Tuning a nanobody against an RNA 2',3'-cyclic phosphodiesterase

The target, RNA 2',3'-cyclic phosphodiesterase from Geomicrobium: MATHYFFGIHVPKETRAMILANRELQTAILPFKKQTHPSDYHITLKFFGQLSDELRNELIQSASELANKLKPFMINVEGIETFGLRNAPRVLYVETKLNQSLAQLQTMIEDEAKRLGIAKETRPYTPHITVARRFNGQAFTLPKTQINDRLHVVDFRLYEVRPNFIPRYHTVSQFTLKG

The starting nanobody: EVQLLESGGGLVQAGDSLRLSCAASGRTDSINRMGWFRQAPGKEREFVAAIRWRGPFTYYADSVKGRFTISRDNAKNTVYLQMNSLKPEDTAIYYCAANTKVNIGKTYPESNYNYWGQGTQVTVSS

Predicted complex (target, then binder):
């Protein structure tokens, strides 16, 4: 099987603990076939799929240079939402608010990938932390939970997907924001 | 369409230097990567060097590392191959090539380049 890669933001232990402590959310994930393991919580920046060794190395070098241009920043983690049909959602996630700094990081990644011959995503960027996916058809109620936390973004990472491992997402390279 | 025109080939002695140029014209905004391949008489065409059209990324065959340098001038849509310390085994027709398709990532397979120049002869005598 070909290895898949993506850029993402690691979810720190404090935010992970807040997600795990929310009882309504932990109940809400049960009608899904796949629950995200807490050590795999992340915010995706750009999914690549397969990469040759050459293109992977080029992305790593470009990401290191990008990181030198950006300062660490804060994002708000607020709310619980779904993608897909309201009564049969495909994905249950914790909302992360798009701000100017996160948008800048994501746009710079898209621009650099395009310079390396990788098509830009055409859909609007919706940052989020997936907690469950693959709805199983049982009854689902969207939690009325009060999630409210701040996440300090100090780096982003190139992740390798290892489908049969825990954690599923292995850090290949880490890019510290030094701007 | 992209058109590639090589120049700068010739006859030189072992140890000499030579600089090849490749001028790109047409839809040059679509170029992702340019490179040089060479073909000696009776041999398959082989990868020599490649450069990303944007960014600092260069690639070289082991046989030329340290002797050849690939560079570009985007204002002139031109790629250069500086060949130093030339050897008789560098004798070949040198082809400029360009990739304008979605990146497959590898630089050395000639199948990843969809535009080619006519070639320029380099002959290195003993």
């Amino acid at each position: 099987m070909a290895t898949h890669y993506f850029f993402g933001i690691h979810v720190p232990k404090e935010t992970r603990a807040m997600i795990l402590a929310n009882r309504e959310l932990q109940t809400a994930i049960l009608p899904f076939k796949k629950q995200t393991h807490p050590s795999d919580y992340h915010i995706t920046l750009k999914f690549f799929g397969q990469l040759s060794d050459e293109l992977r190395n080029e992305l790593i070098q470009s990401a290191s240079e990008l990181a030198n241009k950006l300062k660490p920043f804060m994002i708000n983690v607020e709310g619980i939402e779904t993608f897909g049909l309201r009564n049969a959602p495909r994905v249950l996630y914790v909302e992360t608010k798009l701000n100017q700094s996160l948008a800048q990081l994501q746009t710079m990644i898209e621009d650099e990938a395009k310079r390396l011959g990788i098509a830009k995503e055409t859909r609007p960027y919706t940052p989020h932390i997936t907690v469950a996916r693959r709805f199983n058809g049982q009854a689902f109620t969207l939690p009325k939970t009060q999630i409210n936390d701040r996440l300090h973004v100090v780096d982003f990472r190139l992740y390798e997907v290892r489908p049969n491992f825990i954690p599923r997402y292995h850090t290949v390279s880490q890019f510290t924001l030094k701007g | 369409e992209v058109q590639l025109l090589e120049s700068g080939g010739g006859l030189v002695q072992a140890g000499d230097s030579l600089r090849l140029s490749c001028a790109a014209s047409g839809r040059t905004d679509s170029i992702n990567r340019m490179g040089w391949f060479r073909q000696a008489p009776g041999k398959e065409r082989e990868f020599v060097a490649a450069i990303r059209w944007r960014g600092p990324f260069t690639y070289y065959a082991d046989s030329v590392k340290g002797r050849f340098t690939i560079s570009r001038d985007n204002a002139k849509n031109t790629v250069y191959l500086q060949m130093n310390s030339l050897k008789p085994e560098d004798t070949a027709i040198y082809y400029c090539a360009a990739n304008t398709k979605v990146n497959i990532g590898k630089t050395y397979p000639e199948s990843n380049y969809n535009y080619w120049g006519q070639g320029t002869q380099v002959t290195v005598s003993s």

The target site combines helical residues (Glu54, Leu55, Glu58, Gln61, Ser62, Glu65, Arg115 and Leu116) with loop residues (Ser52, Gly117, Ile118 and Ala119). The nanobody meets it with Arg33 in CDR1, which forms a salt bridge to the target's Glu54, with Arg52, Arg54, Phe57 and Tyr59 in CDR2, and with Asn103 and Thr107 in CDR3. Nanobody numbering is sequential along the chain.

Every structure here is predicted, and every verdict on binding is computed from those structures, not measured. Each candidate makes changes to the nanobody and is compared with the parent sequence, the best design so far.

What is the predicted binding outcome of Arg54→Tyr + Asn103→Gly + Gly105→Pro + Thr107→Tyr? Arg54 rests against the target's Arg115, Asn103 makes a backbone hydrogen bond with its Gly117, Gly105 grazes its Ser52, Glu54 and Leu55, and Thr107 hydrogen-bonds to its Glu54. The prediction is a reduction, with no reliable bound structure. Glycine may loosen CDR3 while proline constrains it, but no single change can be blamed.

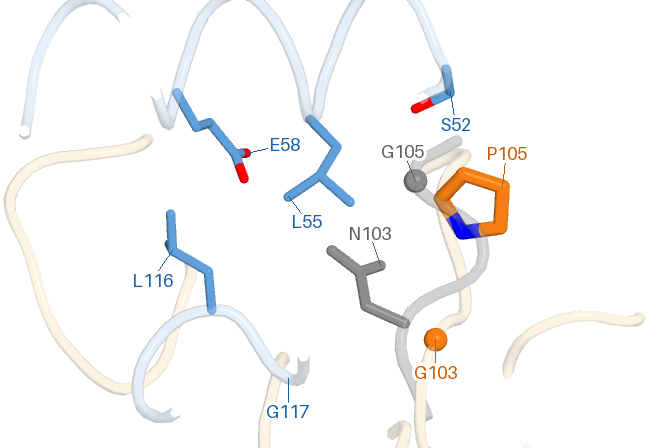
Asn103→Gly and Gly105→Pro near the target's Leu55 and Gly117, with old side chains gray, new ones orange and target residues blue. Only one of the repeated predictions is pictured each time, with dashes for its possible hydrogen bonds; the text follows the consensus of the predictions, so the two can differ.

Which is predicted to bind more strongly, the parent sequence or Arg54→Tyr + Phe57→Ile + Val102→Tyr + Gly105→Phe? Arg54 and Gly105 sit as before, Phe57 lies across the target's Glu58, Gln61 and Leu116, and Val102 brushes its Gly117. The parent sequence is predicted to bind more strongly, and the candidate cannot be placed with confidence. Losing a broad aromatic contact and adding three rings elsewhere could each spoil the fit.

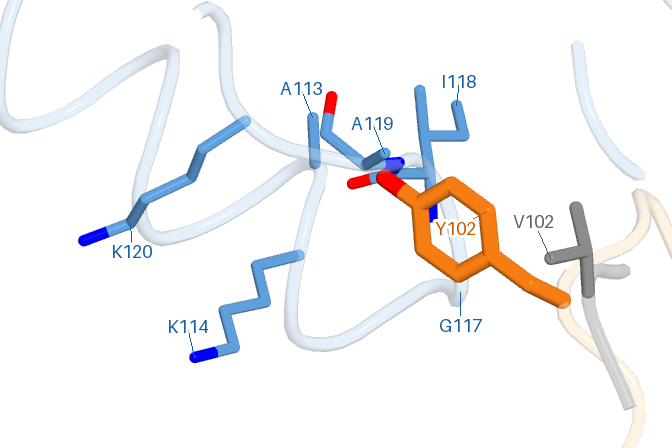
Val102→Tyr beside the target's Gly117, Ile118 and Ala119.

If we introduce Ile104→Gln, should we expect the binder to improve? Ile104, in CDR3, only skims the target's Ser52. No, expect a decline. The candidate has no dependable pose, and so faint an original contact does not explain why. The parent sequence stays.

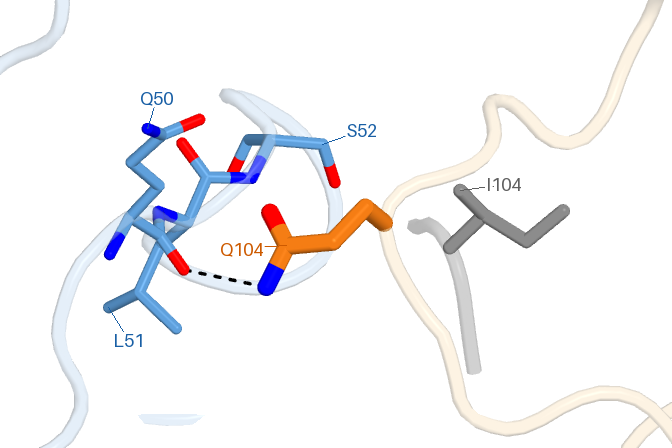
Ile104→Gln near the target's Gln50, Leu51 and Ser52.

What does Thr107→Arg do to predicted binding? Thr107 hydrogen-bonds to the target's Glu54 through both its backbone and its side chain. Predicted binding falls, and the docking becomes uncertain. Arginine beside a glutamate looks attractive, but its long side chain may not fit where a compact threonine sits.

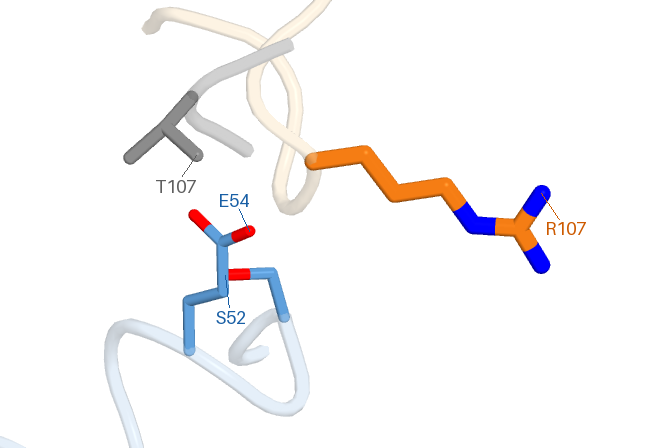
Thr107→Arg beside the target's Ser52 and Glu54.

How does Val102→Ser + Asn103→Ser + Gly105→Asn + Thr107→Phe rank against the parent sequence? Val102 and Asn103 meet the target's Gly117, Gly105 lightly touches its Ser52, Glu54 and Leu55, and Thr107 bonds to its Glu54. The parent sequence appears stronger in the prediction, which finds no convincing arrangement for the candidate. Bulk at position 107 is a suspect, though the three other changes could matter as much.

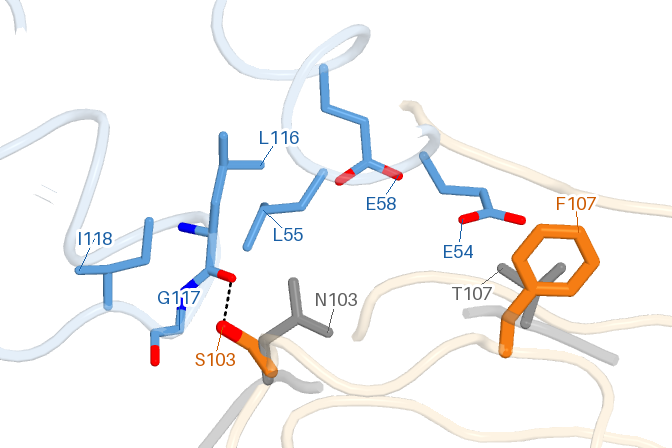
Asn103→Ser and Thr107→Phe with the target's Glu54, Leu116 and Gly117.

Should we expect Gly55→Ala + Ile104→Gln + Thr107→Val + Asn112→Ser to improve the binder? Gly55 and Asn112 have no steady contact, Ile104 skims the target's Ser52, and Thr107 bonds to its Glu54. Yes, a large improvement is expected, and this candidate becomes the parent sequence.

Gln104 lies against the target's Gln50, hydrogen-bonds to it, and makes backbone hydrogen bonds with the target's Ser52. Val107 trades threonine's hydrogen bonds for packing against the target's Glu54, where the nanobody's Tyr108 joins it. Ala55 grazes the target's Arg115 and Leu116, the nanobody's Arg54 gains a backbone hydrogen bond to that Arg115, and Ser112 still makes no steady contact. CDR3 seems better seated, but no one change earns the credit. Ile104→Gln lowered predicted binding on its own, so any benefit from it apparently depends on its companions.

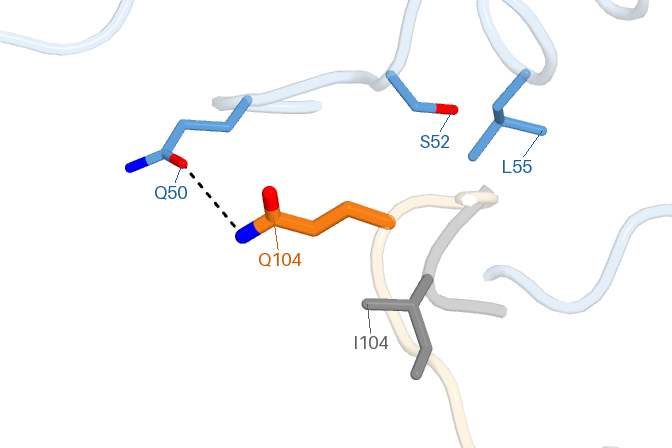
Ile104→Gln with the target's Gln50, Ser52 and Leu55.

What is the computed binding outcome of Gly105→Tyr? Gly105 now makes a backbone hydrogen bond to the target's Ser52. A large reduction is predicted, with no trustworthy pose. Glycine lets a backbone approach closely and turn tightly, and a tyrosine probably leaves too little room for that.

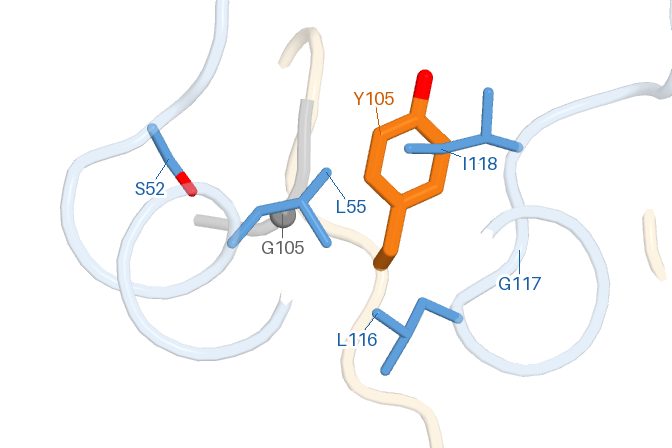
Gly105→Tyr among the target's Ser52, Leu55, Leu116 and Ile118.

Which is predicted to be the stronger binder, Arg54→Pro or the parent sequence? The nanobody's Arg54 uses its backbone to hydrogen-bond to the target's Arg115. The parent sequence wins by a wide predicted margin, and the candidate finds no settled position. Proline removes a long side chain and restricts the backbone, which may distort CDR2 beside its contact residues.

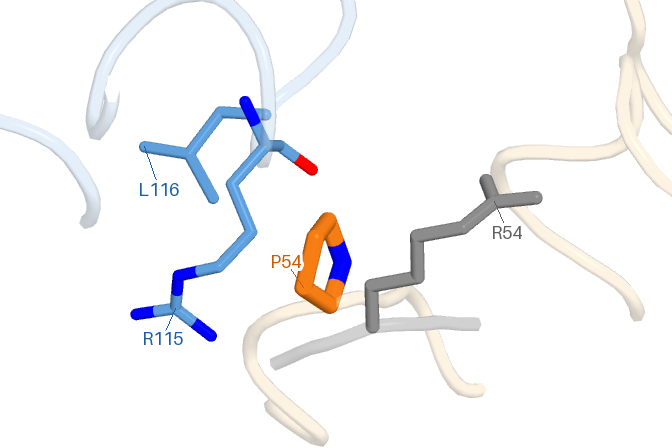
Arg54→Pro next to the target's Arg115 and Leu116.

If we introduce Asn32→Phe + Tyr59→Phe + Gly105→Asn + Lys106→Thr, should we expect binding to improve? Asn32 brushes the target's Gly117, while Tyr59 lies against its Glu54 and Glu58 and hydrogen-bonds to the latter. Gly105 bonds to the target's Ser52, and Lys106 grazes its Ser52 and Glu54. No, expect a steep decline, with no reliable complex. Phenylalanine lacks the hydroxyl that tyrosine offers a carboxylate, but losing the glycine or the lysine could be enough by itself.

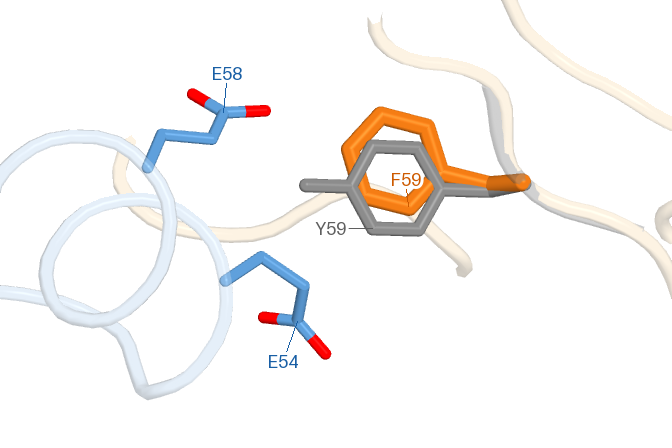
Tyr59→Phe beside the target's Glu54 and Glu58.

What comes of Pro56→Thr + Tyr59→Asn + Val102→Glu + Val107→Gly? Pro56 just reaches the target's Arg115 and Val102 its Gly117, while Tyr59 spans its Glu54 and Glu58 and Val107 rests on its Glu54. Predicted binding drops sharply, and the pose is uncertain. Two side chains covering the target's Glu54 shrink and a negative charge arrives near an acidic site, any of which could contribute.

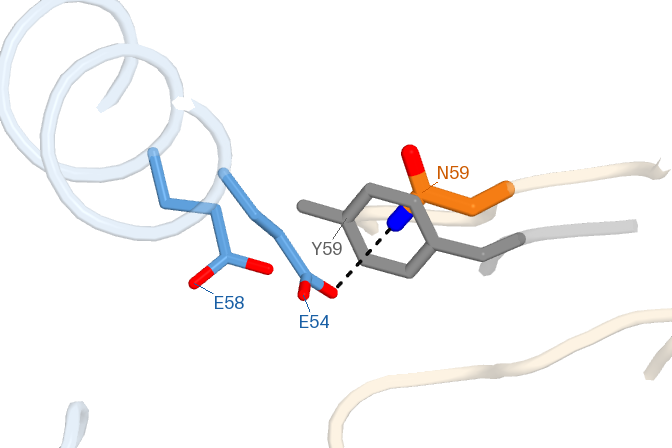
Tyr59→Asn beside the target's Glu54 and Glu58.

How does Pro56→Lys rank against the parent sequence? Pro56, in CDR2, has only its glancing contact with the target's Arg115. The candidate appears stronger in the prediction and becomes the parent sequence.

Lys56 itself only grazes the target's Glu65. Elsewhere, the nanobody's Asn32 settles against the target's Gly117, and its Val102 and Asn103 engage the target's Ala119, by packing and by a hydrogen bond to the backbone respectively. Arg54 gives up its backbone bond to the target's Arg115. Removing proline may let the nanobody shift toward the target loop, and the added positive charge may suit the acidic helix, although no new salt bridge appears.

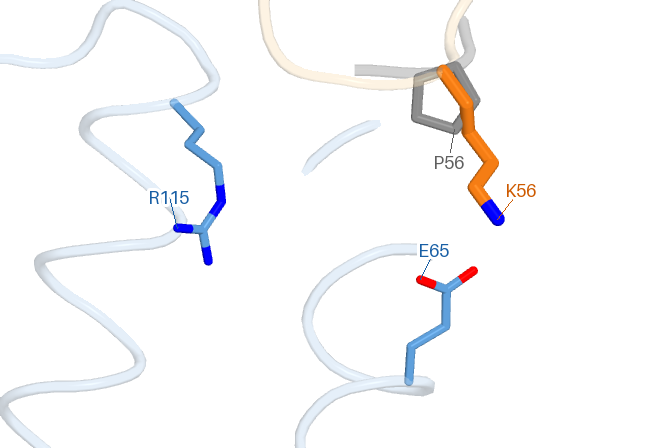
Pro56→Lys with the target's Glu65 and Arg115.

Should we expect an improvement from Arg52→His? The nanobody's Arg52 lies against the target's Glu58 and Leu116, forming a salt bridge with the first and a hydrogen bond to the backbone of the second. No, expect a large decline, with no credible docking. Histidine is shorter and mostly uncharged, so it probably cannot tie the two target helices together as arginine does.

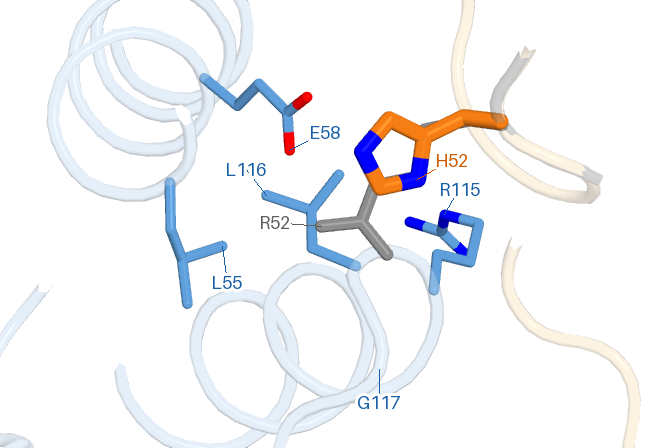
Arg52→His with the target's Glu58 and Leu116.

What is the modelled binding outcome of Tyr59→Ser + Lys101→Leu + Val102→Leu + Gly105→Glu? Tyr59 covers the target's Glu54 and Glu58, Lys101 brushes its Gly117, Val102 rests on its Ala119, and Gly105 bonds to its Ser52. A large reduction is predicted, without a dependable structure. The candidate loses an aromatic contact, fills the glycine position and becomes more negative, and these effects cannot be separated.

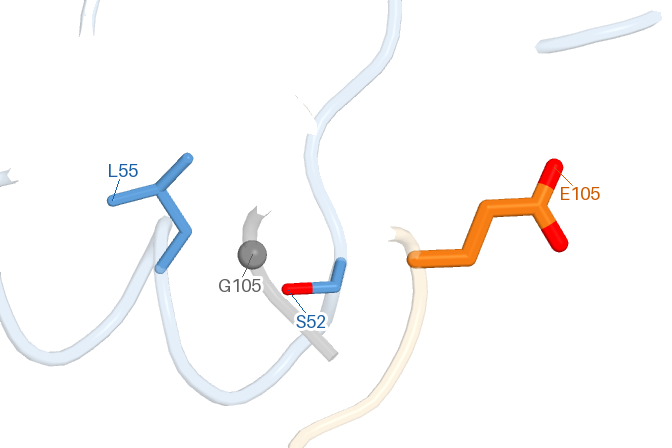
Gly105→Glu near the target's Ser52 and Leu55.

Which is expected to bind more strongly, the parent sequence or Arg52→Glu + Ala55→Leu + Tyr59→His + Tyr108→Arg? Arg52 links the target's Glu58 and Leu116, Ala55 grazes that Leu116, Tyr59 meets both its Glu54 and Glu58, and Tyr108 rests on its Glu54. The parent sequence is predicted to be far stronger, and the candidate's placement is unresolved. Swapping a salt bridge for a like charge facing the target's Glu58 is a plausible cause, though it is not tested alone.

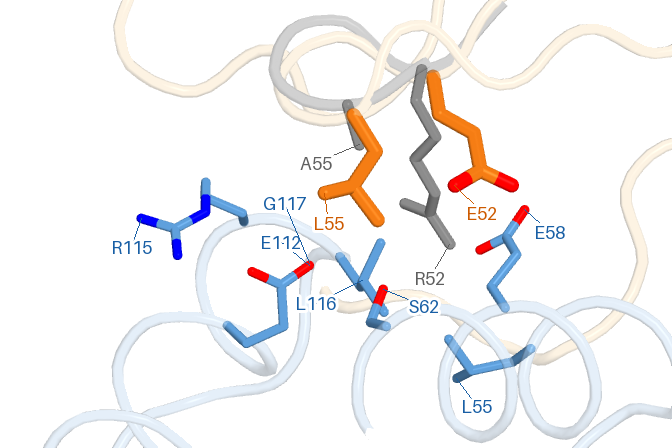
Arg52→Glu and Ala55→Leu near the target's Glu58, Arg115 and Leu116.

If we introduce Val107→Asp, should we expect the binder to improve? Val107 sits against the target's Glu54. No, expect a large decline.

Asp107 hydrogen-bonds to the target's Ser52 and to the backbone of its Asp53 and Glu54, but sits close to the like charge of that Asp53. The nanobody's Gln104 gains bonds to the backbone of the target's Phe48 and Gln50, and its Arg33 switches salt bridges from the target's Glu58 to Glu54. Meanwhile Asn32 and Val102 lose their packing against the target's Gly117 and Ala119. Repulsion and lost packing seem to outweigh the extra hydrogen bonds.

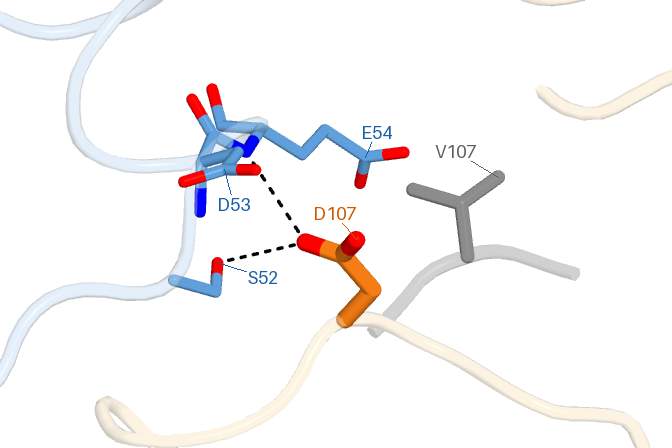
Val107→Asp with the target's Ser52, Asp53 and Glu54.

What does Lys106→Gln do to predicted binding? Lys106 only lightly touches the target's Ser52 and Glu54. The prediction is a large reduction, with no reliable pose. Such slight contacts do not explain it, though the lysine's charge may help at a distance on this acidic surface.

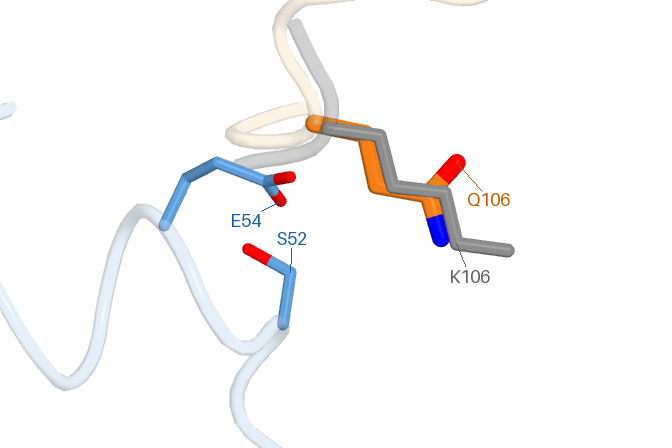
Lys106→Gln near the target's Ser52 and Glu54.

The best design overall carries Gly55→Ala + Pro56→Lys + Ile104→Gln + Thr107→Val + Asn112→Ser. It has a confidently modelled interface and is predicted to bind far better than the start.

Its sequence: EVQLLESGGGLVQAGDSLRLSCAASGRTDSINRMGWFRQAPGKEREFVAAIRWRAKFTYYADSVKGRFTISRDNAKNTVYLQMNSLKPEDTAIYYCAANTKVNQGKVYPESSYNYWGQGTQVTVSS

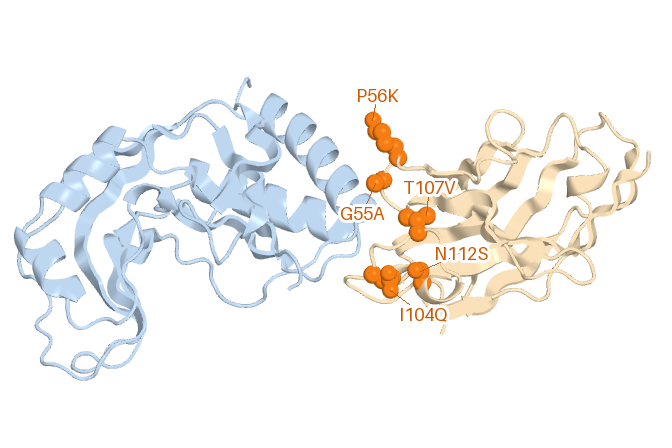
The whole final complex, with the target pale blue, the nanobody pale orange and side chains that differ from the start as orange spheres.

The predictions favor a binder that meets the target's acidic helix with positive charge and close packing. Nanobody Arg52 links the target's Glu58 to its Leu116, and Arg33 adds a second salt bridge to that Glu58. The rings of Phe57, Tyr59 and Tyr108 cover the helix, although they are only ever changed alongside other residues. Lysine is preferred to proline at nanobody position 56 and to glutamine at 106.

In CDR3, the predictions favor glycine at 105, against the target's Ser52, and a compact, uncharged side chain such as valine at 107, against its Glu54. Glutamine at 104 appears useful only in combination. Asn32, Val102 and Asn103 hold the target's loop at Gly117 and Ala119. The models argue against replacing nanobody Arg52, putting proline at 54, adding bulk at 105, or placing either arginine or aspartate at 107, even when a change offers more hydrogen bonds.